The starting design is a 113-residue nanobody modelled against the strands and neighbouring loops of its target, the molybdopterin synthase sulfur carrier subunit from Candidatus Hadarchaeia. All structures and binding outcomes here are computed, and none has been measured.

Target sequence: MPKVKVKYYLTFKEITGKREEEIDLNGEGTVDELLKLLIKKYGKRFESSILDENKQLSPYIRILVNEKETDTKAKLGENDVVYILFPPSGGNEVR

Starting design: QVQLQESGGGLVQAGGSLRLSCAASGNTDRLYIMGWYRQAPGKEREFVAAIDIFGSTDYADSVKGRFTISRDNAKNTVYLQMNSLKPEDTAVYYCASAAGTYWGQGTQVTVSS

Backbone model:
């Protein structure tokens, strides 16, 4: 059962009240399973920040695992570090 | 593999300013969030500031309004402009990726009264 560290940035820091926390995943947890646990823990405000109207991950959300962008099907391992980014203003990267 | 190198530290009087730089080299196209951390003698390392690839910033309460983080992605460099420095800002300042995978060796900032 992997323990992962979730680090919260900007909006997600405000929703959770934390810069980071450890989450115990059951079995062979995926990013999707992590997100479901966080939605359960933090409620509608968290859900509305990451899901669209069809309850699918917003295309503007970027998930990083150990510095690398991943999708929701990626498996998480012991001590993996996860960030969730919601880019402002359409997701344009700075120069 | 990414290497981070800080520069710009030194000795400065209280009320003064310093600008730290963090140059990244190697495979840098995946540095989505970069940050500055500091460690004073006898204290745990603490978060100072972070900036993401979209330009959004976050600061520790103790430095808000005095420090400004910025990045130049064309140069793969992150900056920390430190104004109105206080003796309490004395520390080794580290540049790091926010997930903690890559760290610089640190640069000393000493603020004398």
């Amino acid at each position: 059962m992997p323990k992962v560290k979730v680090k919260y940035y900007l909006t997600f820091k405000e929703i959770t009240g934390k810069r980071e926390e450890e989450i115990d995943l059951n079995g062979e947890g995926t990013v999707d399973e992590l997100l479901k646990l966080l939605i359960k823990k933090y409620g509608k405000r968290f859900e509305s920040s990451i899901l669209d109207e069809n309850k699918q991950l917003s295309p503007y959300i970027r998930i990083l695992v150990n510095e690398k962008e991943t999708d929701t099907k990626a498996k998480l391992g012991e001590n993996d570090v996860v960030y969730i980014l919601f880019p402002p203003s359409g997701g344009n990267e700075v120069r | 593999q990414v290497q981070l190198q800080e520069s710009g530290g030194g000795l400065v009087q209280a009320g003064g300013s310093l600008r730290l730089s963090c140059a990244a080299s190697g495979n840098t196209d995946r540095l989505y969030i970069m940050g500055w951390y500091r460690q004073a003698p006898g204290k745990e390392r603490e978060f100072v500031a972070a900036i993401d690839i979209f330009g959004s910033t976050d600061y520790a309460d103790s430095v808000k309004g005095r420090f400004t983080i910025s990045r130049d992605n064309a140069k793969n460099t992150v900056y920390l402009q430190m104004n109105s420095l206080k003796p309490e800002d004395t520390a080794v300042y580290y540049c790091a990726s926010a997930a903690g995978t890559y760290w610089g060796q640190g640069t000393q900032v000493t603020v004398s009264s």

Numbering runs sequentially along each chain, without an antibody scheme. In the binder's first binding loop, CDR1, Tyr32 and Ile33 cover a largely hydrophobic target patch that includes Tyr9, Leu64, Tyr83 and Leu85. In CDR2, Phe54 rests against target Pro87 and Pro88, while Asp58 pairs with target Lys13 and Arg19. CDR3 gathers around target Glu67.

Each trial makes one swap in the template, meaning the best binder design so far.

Problem: Asp58 to Glu lengthens the CDR2 acid that forms salt bridges with target Lys13 and Arg19. Is the variant predicted to be a stronger binder than the template, or a weaker one?

Solution: Neither; predicted binding is about equivalent, and the template stays. Glu58 keeps those salt bridges, lies against target Lys13 and hydrogen-bonds to the backbone of target Leu10. Either acid appears to suit this positively charged site.

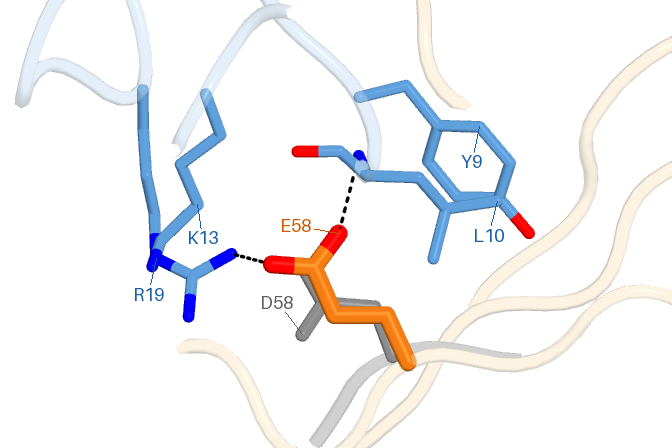
Asp58 to Glu, with the old side chain gray, the new one orange, and target Tyr9, Leu10, Lys13 and Arg19 blue. Each close-up shows one of several predicted models, with close polar atoms joined by dashes; a bond that most other predictions lack is treated as absent in the text.

Problem: Asp58 to Ser puts a small, neutral hydroxyl in place of the acid paired with target Lys13 and Arg19. Is this an improvement over the template?

Solution: No, it is a large step backward in predicted binding. The variant cannot be placed reliably on the target. Serine forms no salt bridges, so the lost charge pairing is a likely cause.

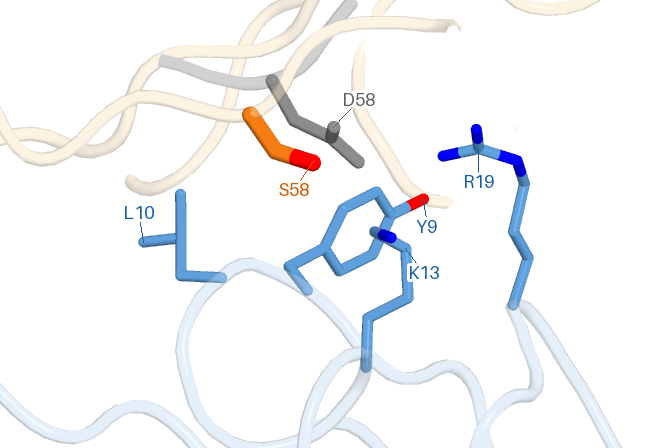
Asp58 to Ser, beside target Tyr9, Leu10, Lys13 and Arg19.

Problem: Ala98 to Ile enlarges a CDR3 residue that sits against target Tyr83 and hydrogen-bonds through its backbone to target Lys7 and Tyr83. Would the variant be preferred over the template?

Solution: No, the template is predicted to bind better. No dependable arrangement emerges for the variant. A branched side chain may be too bulky where the loop's backbone comes so close to the target.

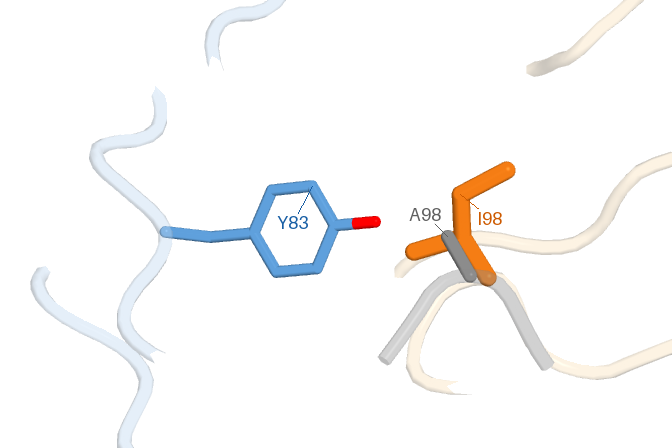
Ala98 to Ile, next to target Tyr83.

Problem: Ile33 to Arg brings a long, positive side chain to the CDR1 position touching target Tyr9, Tyr83 and Leu85. Should I prioritize it when choosing which binders to make?

Solution: No, deprioritize it; predicted binding falls sharply. How the variant would sit is uncertain. Burying a charge among aromatic and aliphatic side chains is costly, which probably makes arginine a poor match here.

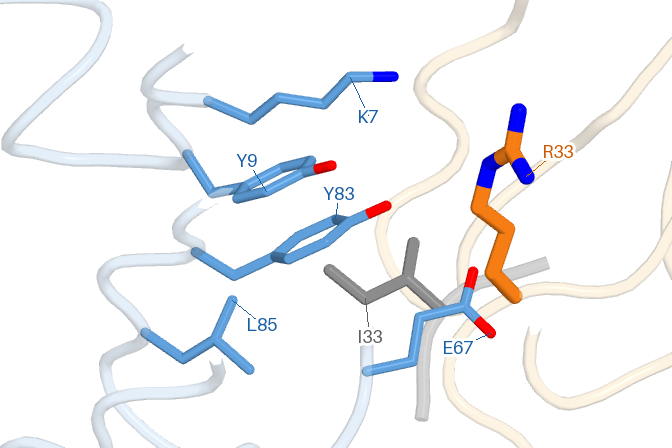
Ile33 to Arg, among target Lys7, Tyr9, Glu67, Tyr83 and Leu85.

Problem: Ile33 to Leu moves the branch point of the side chain lying against target Tyr9, Tyr83 and Leu85. Can I order it without worrying about losing binding?

Solution: Yes, binding is predicted to improve greatly, and this variant becomes the template. Leu33 touches the same target residues. Elsewhere, binder Phe47 meets target Tyr9, binder Asp58 hydrogen-bonds to the backbone of target Leu10, and binder Ser97 settles against target Glu67, though binder Thr101 loses a hydrogen bond to that glutamate. Leucine's shape may let the surrounding interface seat more comfortably.

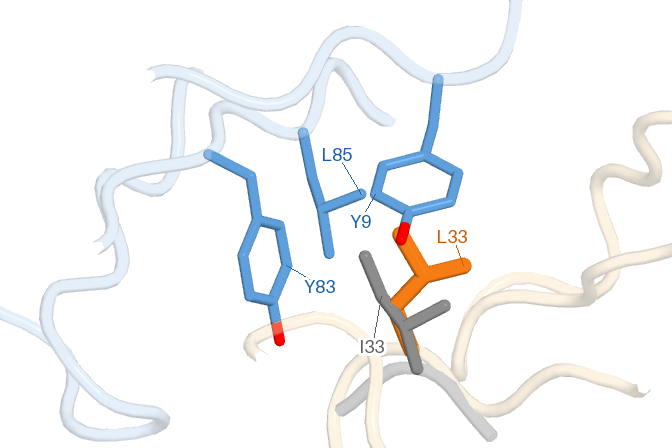
Ile33 to Leu, with target Tyr9, Tyr83 and Leu85.

Problem: Asp58 to Glu returns, now alongside Leu33. In this template the aspartate touches target Leu10, hydrogen-bonds to its backbone and forms a salt bridge with target Arg19. Which better describes the variant, a stronger binder or a weaker one?

Solution: A stronger binder, by prediction, so Glu58 joins the template. Its contacts match those of the aspartate and do not explain the gain. The extra reach may suit the way the Leu33 design sits, since the same swap made little difference earlier.

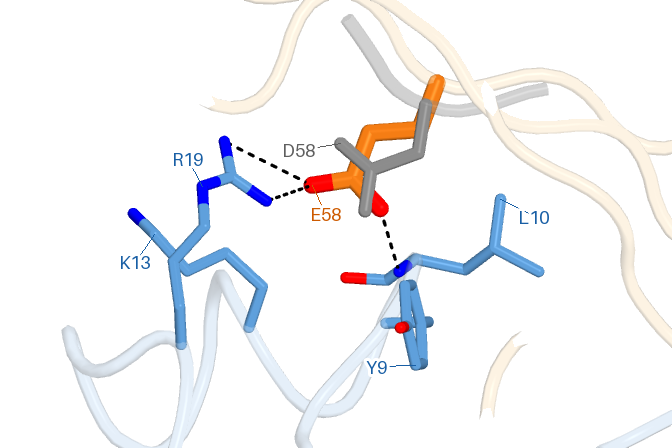
Asp58 to Glu, near target Tyr9, Leu10, Lys13 and Arg19.

Problem: Ala98 to Gly removes the methyl group from a CDR3 residue that now touches target Tyr9 and Tyr83, with a backbone hydrogen bond to the former. Does this improve on the template?

Solution: Yes, it is a predicted improvement, and Gly98 is carried forward. The backbone bond survives, binder Thr101 regains its hydrogen bond to target Glu67, and binder Tyr102 also reaches that glutamate. Binder Leu33, Phe47 and Asp52 lose contact with target Leu85, Tyr9 and Leu10, respectively. Glycine's small size and flexibility may help CDR3 close around target Glu67.

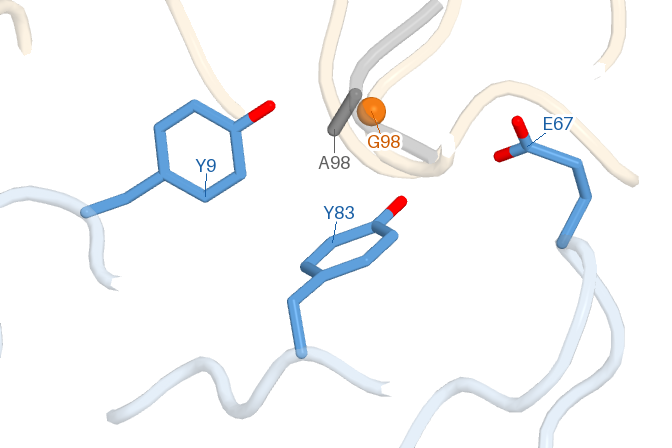
Ala98 to Gly, with target Tyr9, Glu67 and Tyr83.

Problem: Ala99 to Asp adds a negative charge to a CDR3 residue nestled among target Asn66, Glu67, Val81 and Tyr83, its backbone hydrogen-bonded to that glutamate. Would the variant be preferred for engaging the target?

Solution: No, the template is predicted to bind far better. The variant finds no well-defined position. Aspartate probably crowds this partly hydrophobic niche and is repelled by target Glu67.

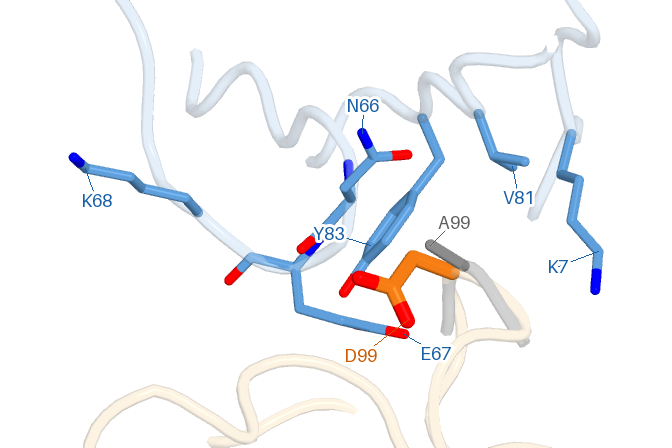
Ala99 to Asp, overlaid on the template's pose, with target Lys7, Asn66, Glu67, Lys68, Val81 and Tyr83.

Problem: Phe54 to Val replaces the CDR2 ring resting on target Arg62, Pro87 and Pro88 with a short, branched group. Should I prioritize this swap?

Solution: No, move it down the list; computed binding falls steeply. The modelled complex is too uncertain to read contacts from. Aromatic rings stack well against proline and arginine, and valine probably lacks the reach and flat face to substitute.

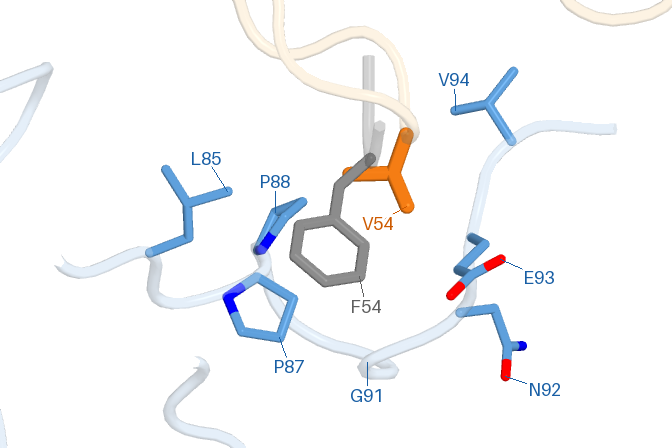
Phe54 to Val, overlaid on the template's pose, with target Leu85, Pro87, Pro88 and Gly91 through Val94.

Problem: Tyr32 to Ile changes a CDR1 residue that lies against target Leu64 and Glu69 and hydrogen-bonds to the latter. Can I order it without risking binding?

Solution: No, binding is expected to drop a long way. No trustworthy placement is found. Isoleucine is hydrophobic but has neither the ring nor the hydroxyl, and this trial cannot tell which loss matters more.

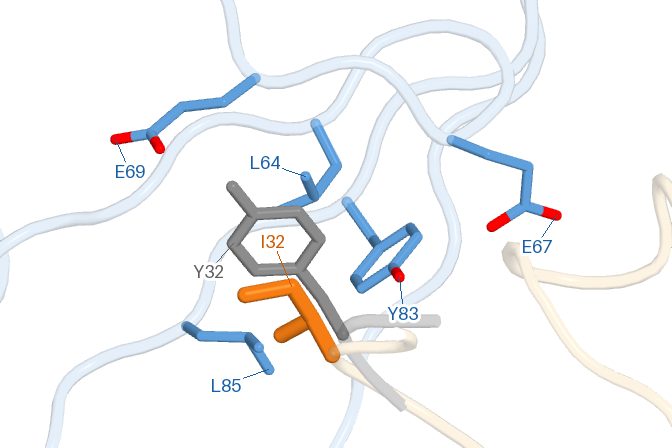
Tyr32 to Ile, overlaid on the template's pose, with target Leu64, Glu67, Glu69, Tyr83 and Leu85.

Problem: Asp52 to Asn turns a CDR2 acid touching target Leu85 into a neutral amide of similar size. Is the variant a stronger binder than the template, or a weaker one?

Solution: A much weaker one in the prediction, with no settled binding geometry. Contact with a leucine does not explain a need for charge. The aspartate might help hold CDR2 in shape, but that is conjecture.

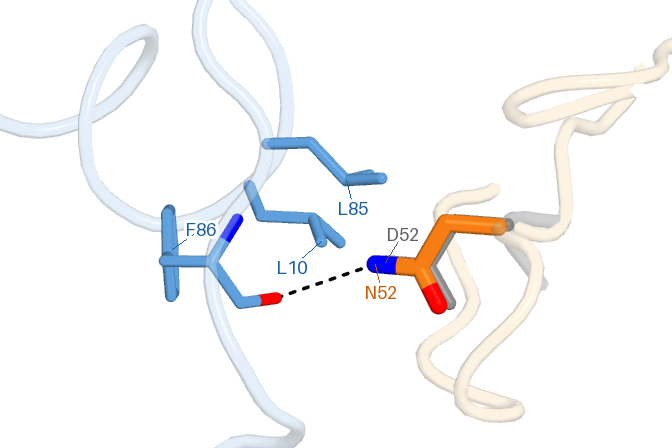
Asp52 to Asn, near target Leu10, Leu85 and Phe86.

Problem: Phe54 to Tyr adds a hydroxyl to the CDR2 ring that meets target Arg62, Pro87 and Pro88. Is this an improvement over the template?

Solution: No, predicted binding is on par, so Phe54 stays. Tyr54 keeps those contacts, hydrogen-bonds to target Arg62 and reaches target Asn92 and Glu93. Binder Tyr32 and Ile53 also meet target Arg62, while Tyr32 stops packing against target Glu69. Taken with the valine result, this suggests that the ring is what counts, and that added contacts need not add affinity.

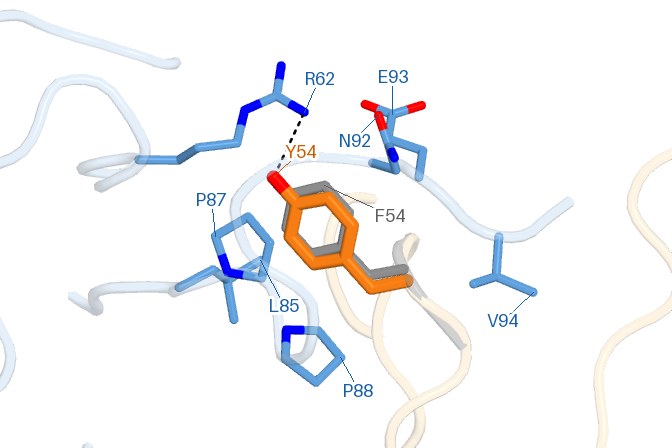
Phe54 to Tyr, with target Arg62, Leu85, Pro87, Pro88 and Asn92 through Val94.

Problem: Glu58 to Ile puts a hydrocarbon in place of the CDR2 acid that pairs with target Arg19, touches target Leu10 and hydrogen-bonds to its backbone. Would the variant be preferred over the template?

Solution: No, modelled binding is far better for the template. The variant's position on the target is unresolved. Isoleucine's side chain can make neither the salt bridge nor the hydrogen bond, and like serine it points to a need for an acid here.

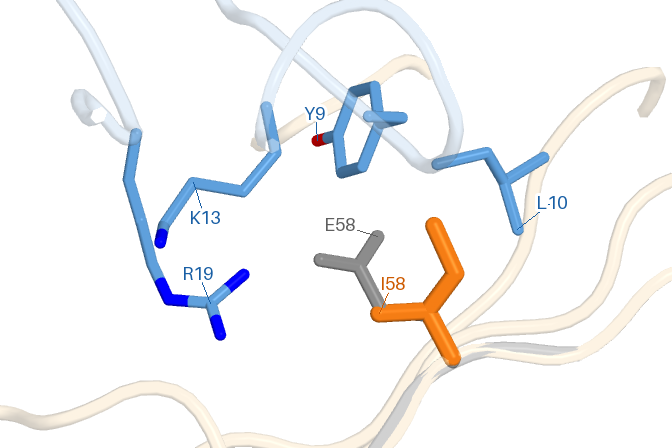
Glu58 to Ile, overlaid on the template's pose, with target Tyr9, Leu10, Lys13 and Arg19.

Problem: Thr57 to Ile adds hydrophobic bulk to a CDR2 residue that only grazes target Leu10. Should I put it high among the binders to make?

Solution: There is no particular reason to; predicted binding is essentially unchanged, and Thr57 stays. Ile57 likewise just brushes target Leu10, and binder Phe54 loses contact with target Pro88. The position seems too peripheral for this swap to matter.

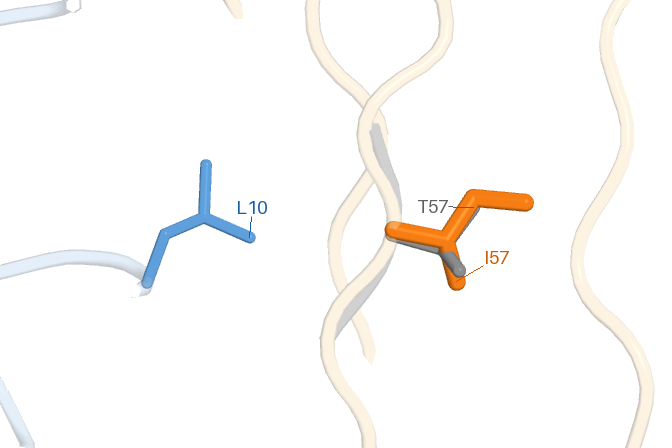
Thr57 to Ile, beside target Leu10.

Problem: Gly98 to Gln adds a long, polar side chain where the CDR3 backbone hydrogen-bonds to target Tyr9. Can I order it and expect to keep binding?

Solution: No, predicted binding drops heavily, and no clear docking arrangement emerges. With glycine favored over alanine, and both isoleucine and glutamine disfavored, limited room is the simplest inference.

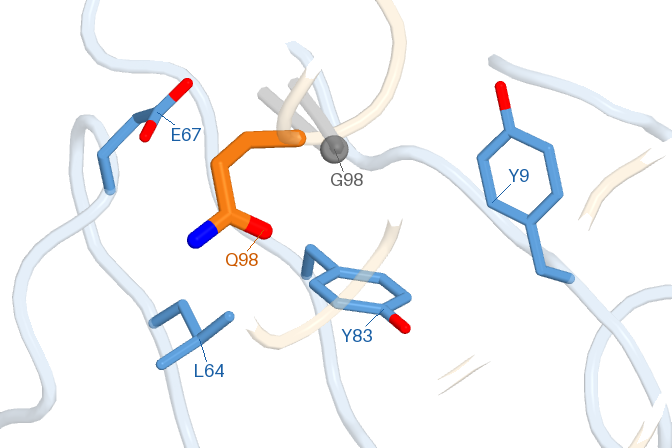
Gly98 to Gln, among target Tyr9, Leu64, Glu67 and Tyr83.

Problem: Ile53 to Val trims a CDR2 residue that has no consistent contact with the target in this template. Does that make a stronger binder or a weaker one?

Solution: Neither; it is computed to bind about equally, and the template is kept. Val53 also lacks a lasting partner, although binder Phe54 gains contact with target Leu85. The removed carbon probably contributes little to the interface.

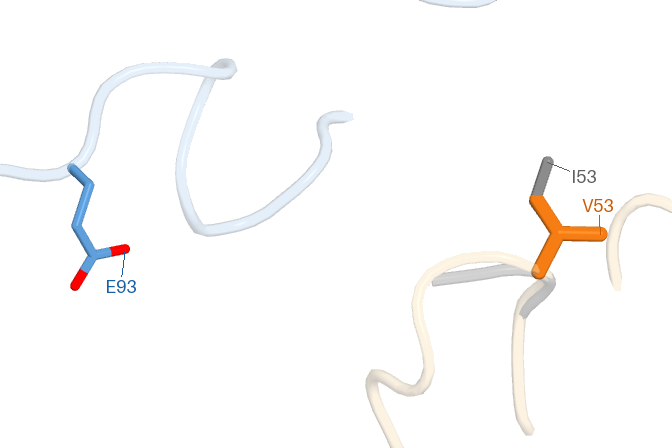
Ile53 to Val, with target Glu93.

Problem: Ser97 to Ala removes the hydroxyl from a CDR3 residue that hydrogen-bonds to target Glu67. Is the variant an improvement for binding the target?

Solution: No, it is predicted to be a large step backward. Its placement is too doubtful to assign contacts. The hydroxyl likely helps anchor CDR3 to the glutamate, which alanine's methyl group cannot do.

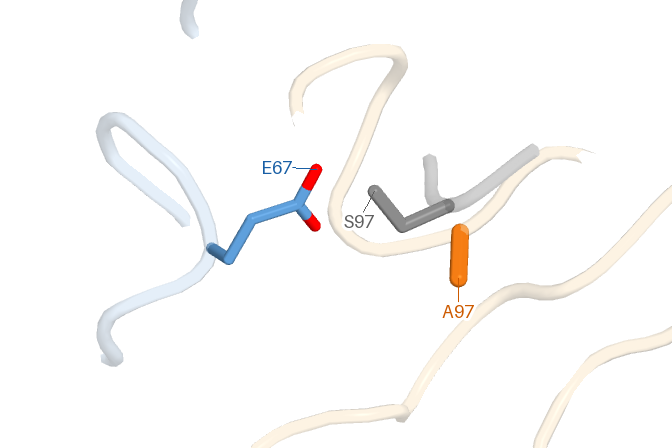
Ser97 to Ala, overlaid on the template's pose, beside target Glu67.

The best design overall carries Ile33 to Leu, Asp58 to Glu and Ala98 to Gly. It is predicted to bind far better than the starting design, and its interface is modelled with confidence.

Final design: QVQLQESGGGLVQAGGSLRLSCAASGNTDRLYLMGWYRQAPGKEREFVAAIDIFGSTEYADSVKGRFTISRDNAKNTVYLQMNSLKPEDTAVYYCASGAGTYWGQGTQVTVSS

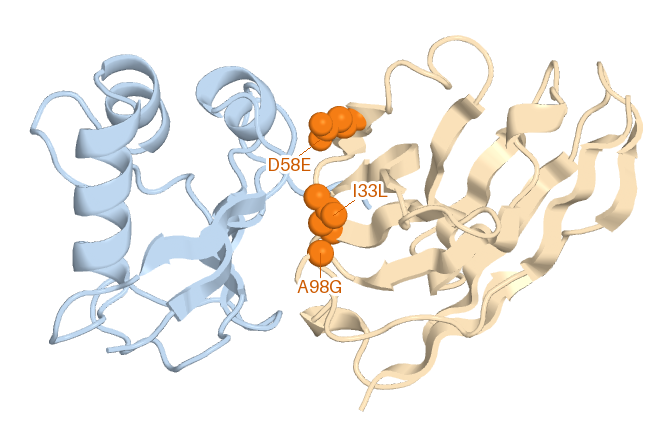
The whole final complex, with the target pale blue, the binder pale orange, and the side chains that differ from the start as orange spheres.

For this target, the predictions favor a well-fitted hydrophobic centre with specific polar contacts around it. In CDR1, that means leucine at binder position 33 against target Tyr9 and Tyr83, and tyrosine at 32 to cover target Leu64 and hydrogen-bond to target Glu69. In CDR2, they favor an aromatic ring at 54, either Phe or Tyr, on target Arg62, Pro87 and Pro88. They also favor an acid at 58 facing target Arg19, preferably glutamate once Leu33 is present, and aspartate over asparagine at 52, for reasons that remain unclear.

In CDR3, the predictions favor small residues, with Ser97, Gly98 and Ala99 in a loop that offers side-chain and backbone hydrogen bonds to target Glu67. Binder positions 53 and 57 tolerate the swaps tried. The changes to avoid, on these predictions, are arginine at 33, an acid at 99, bulk at 98, and loss of the ring at 32 or 54, the acid at 52 or 58, or the hydroxyl at 97.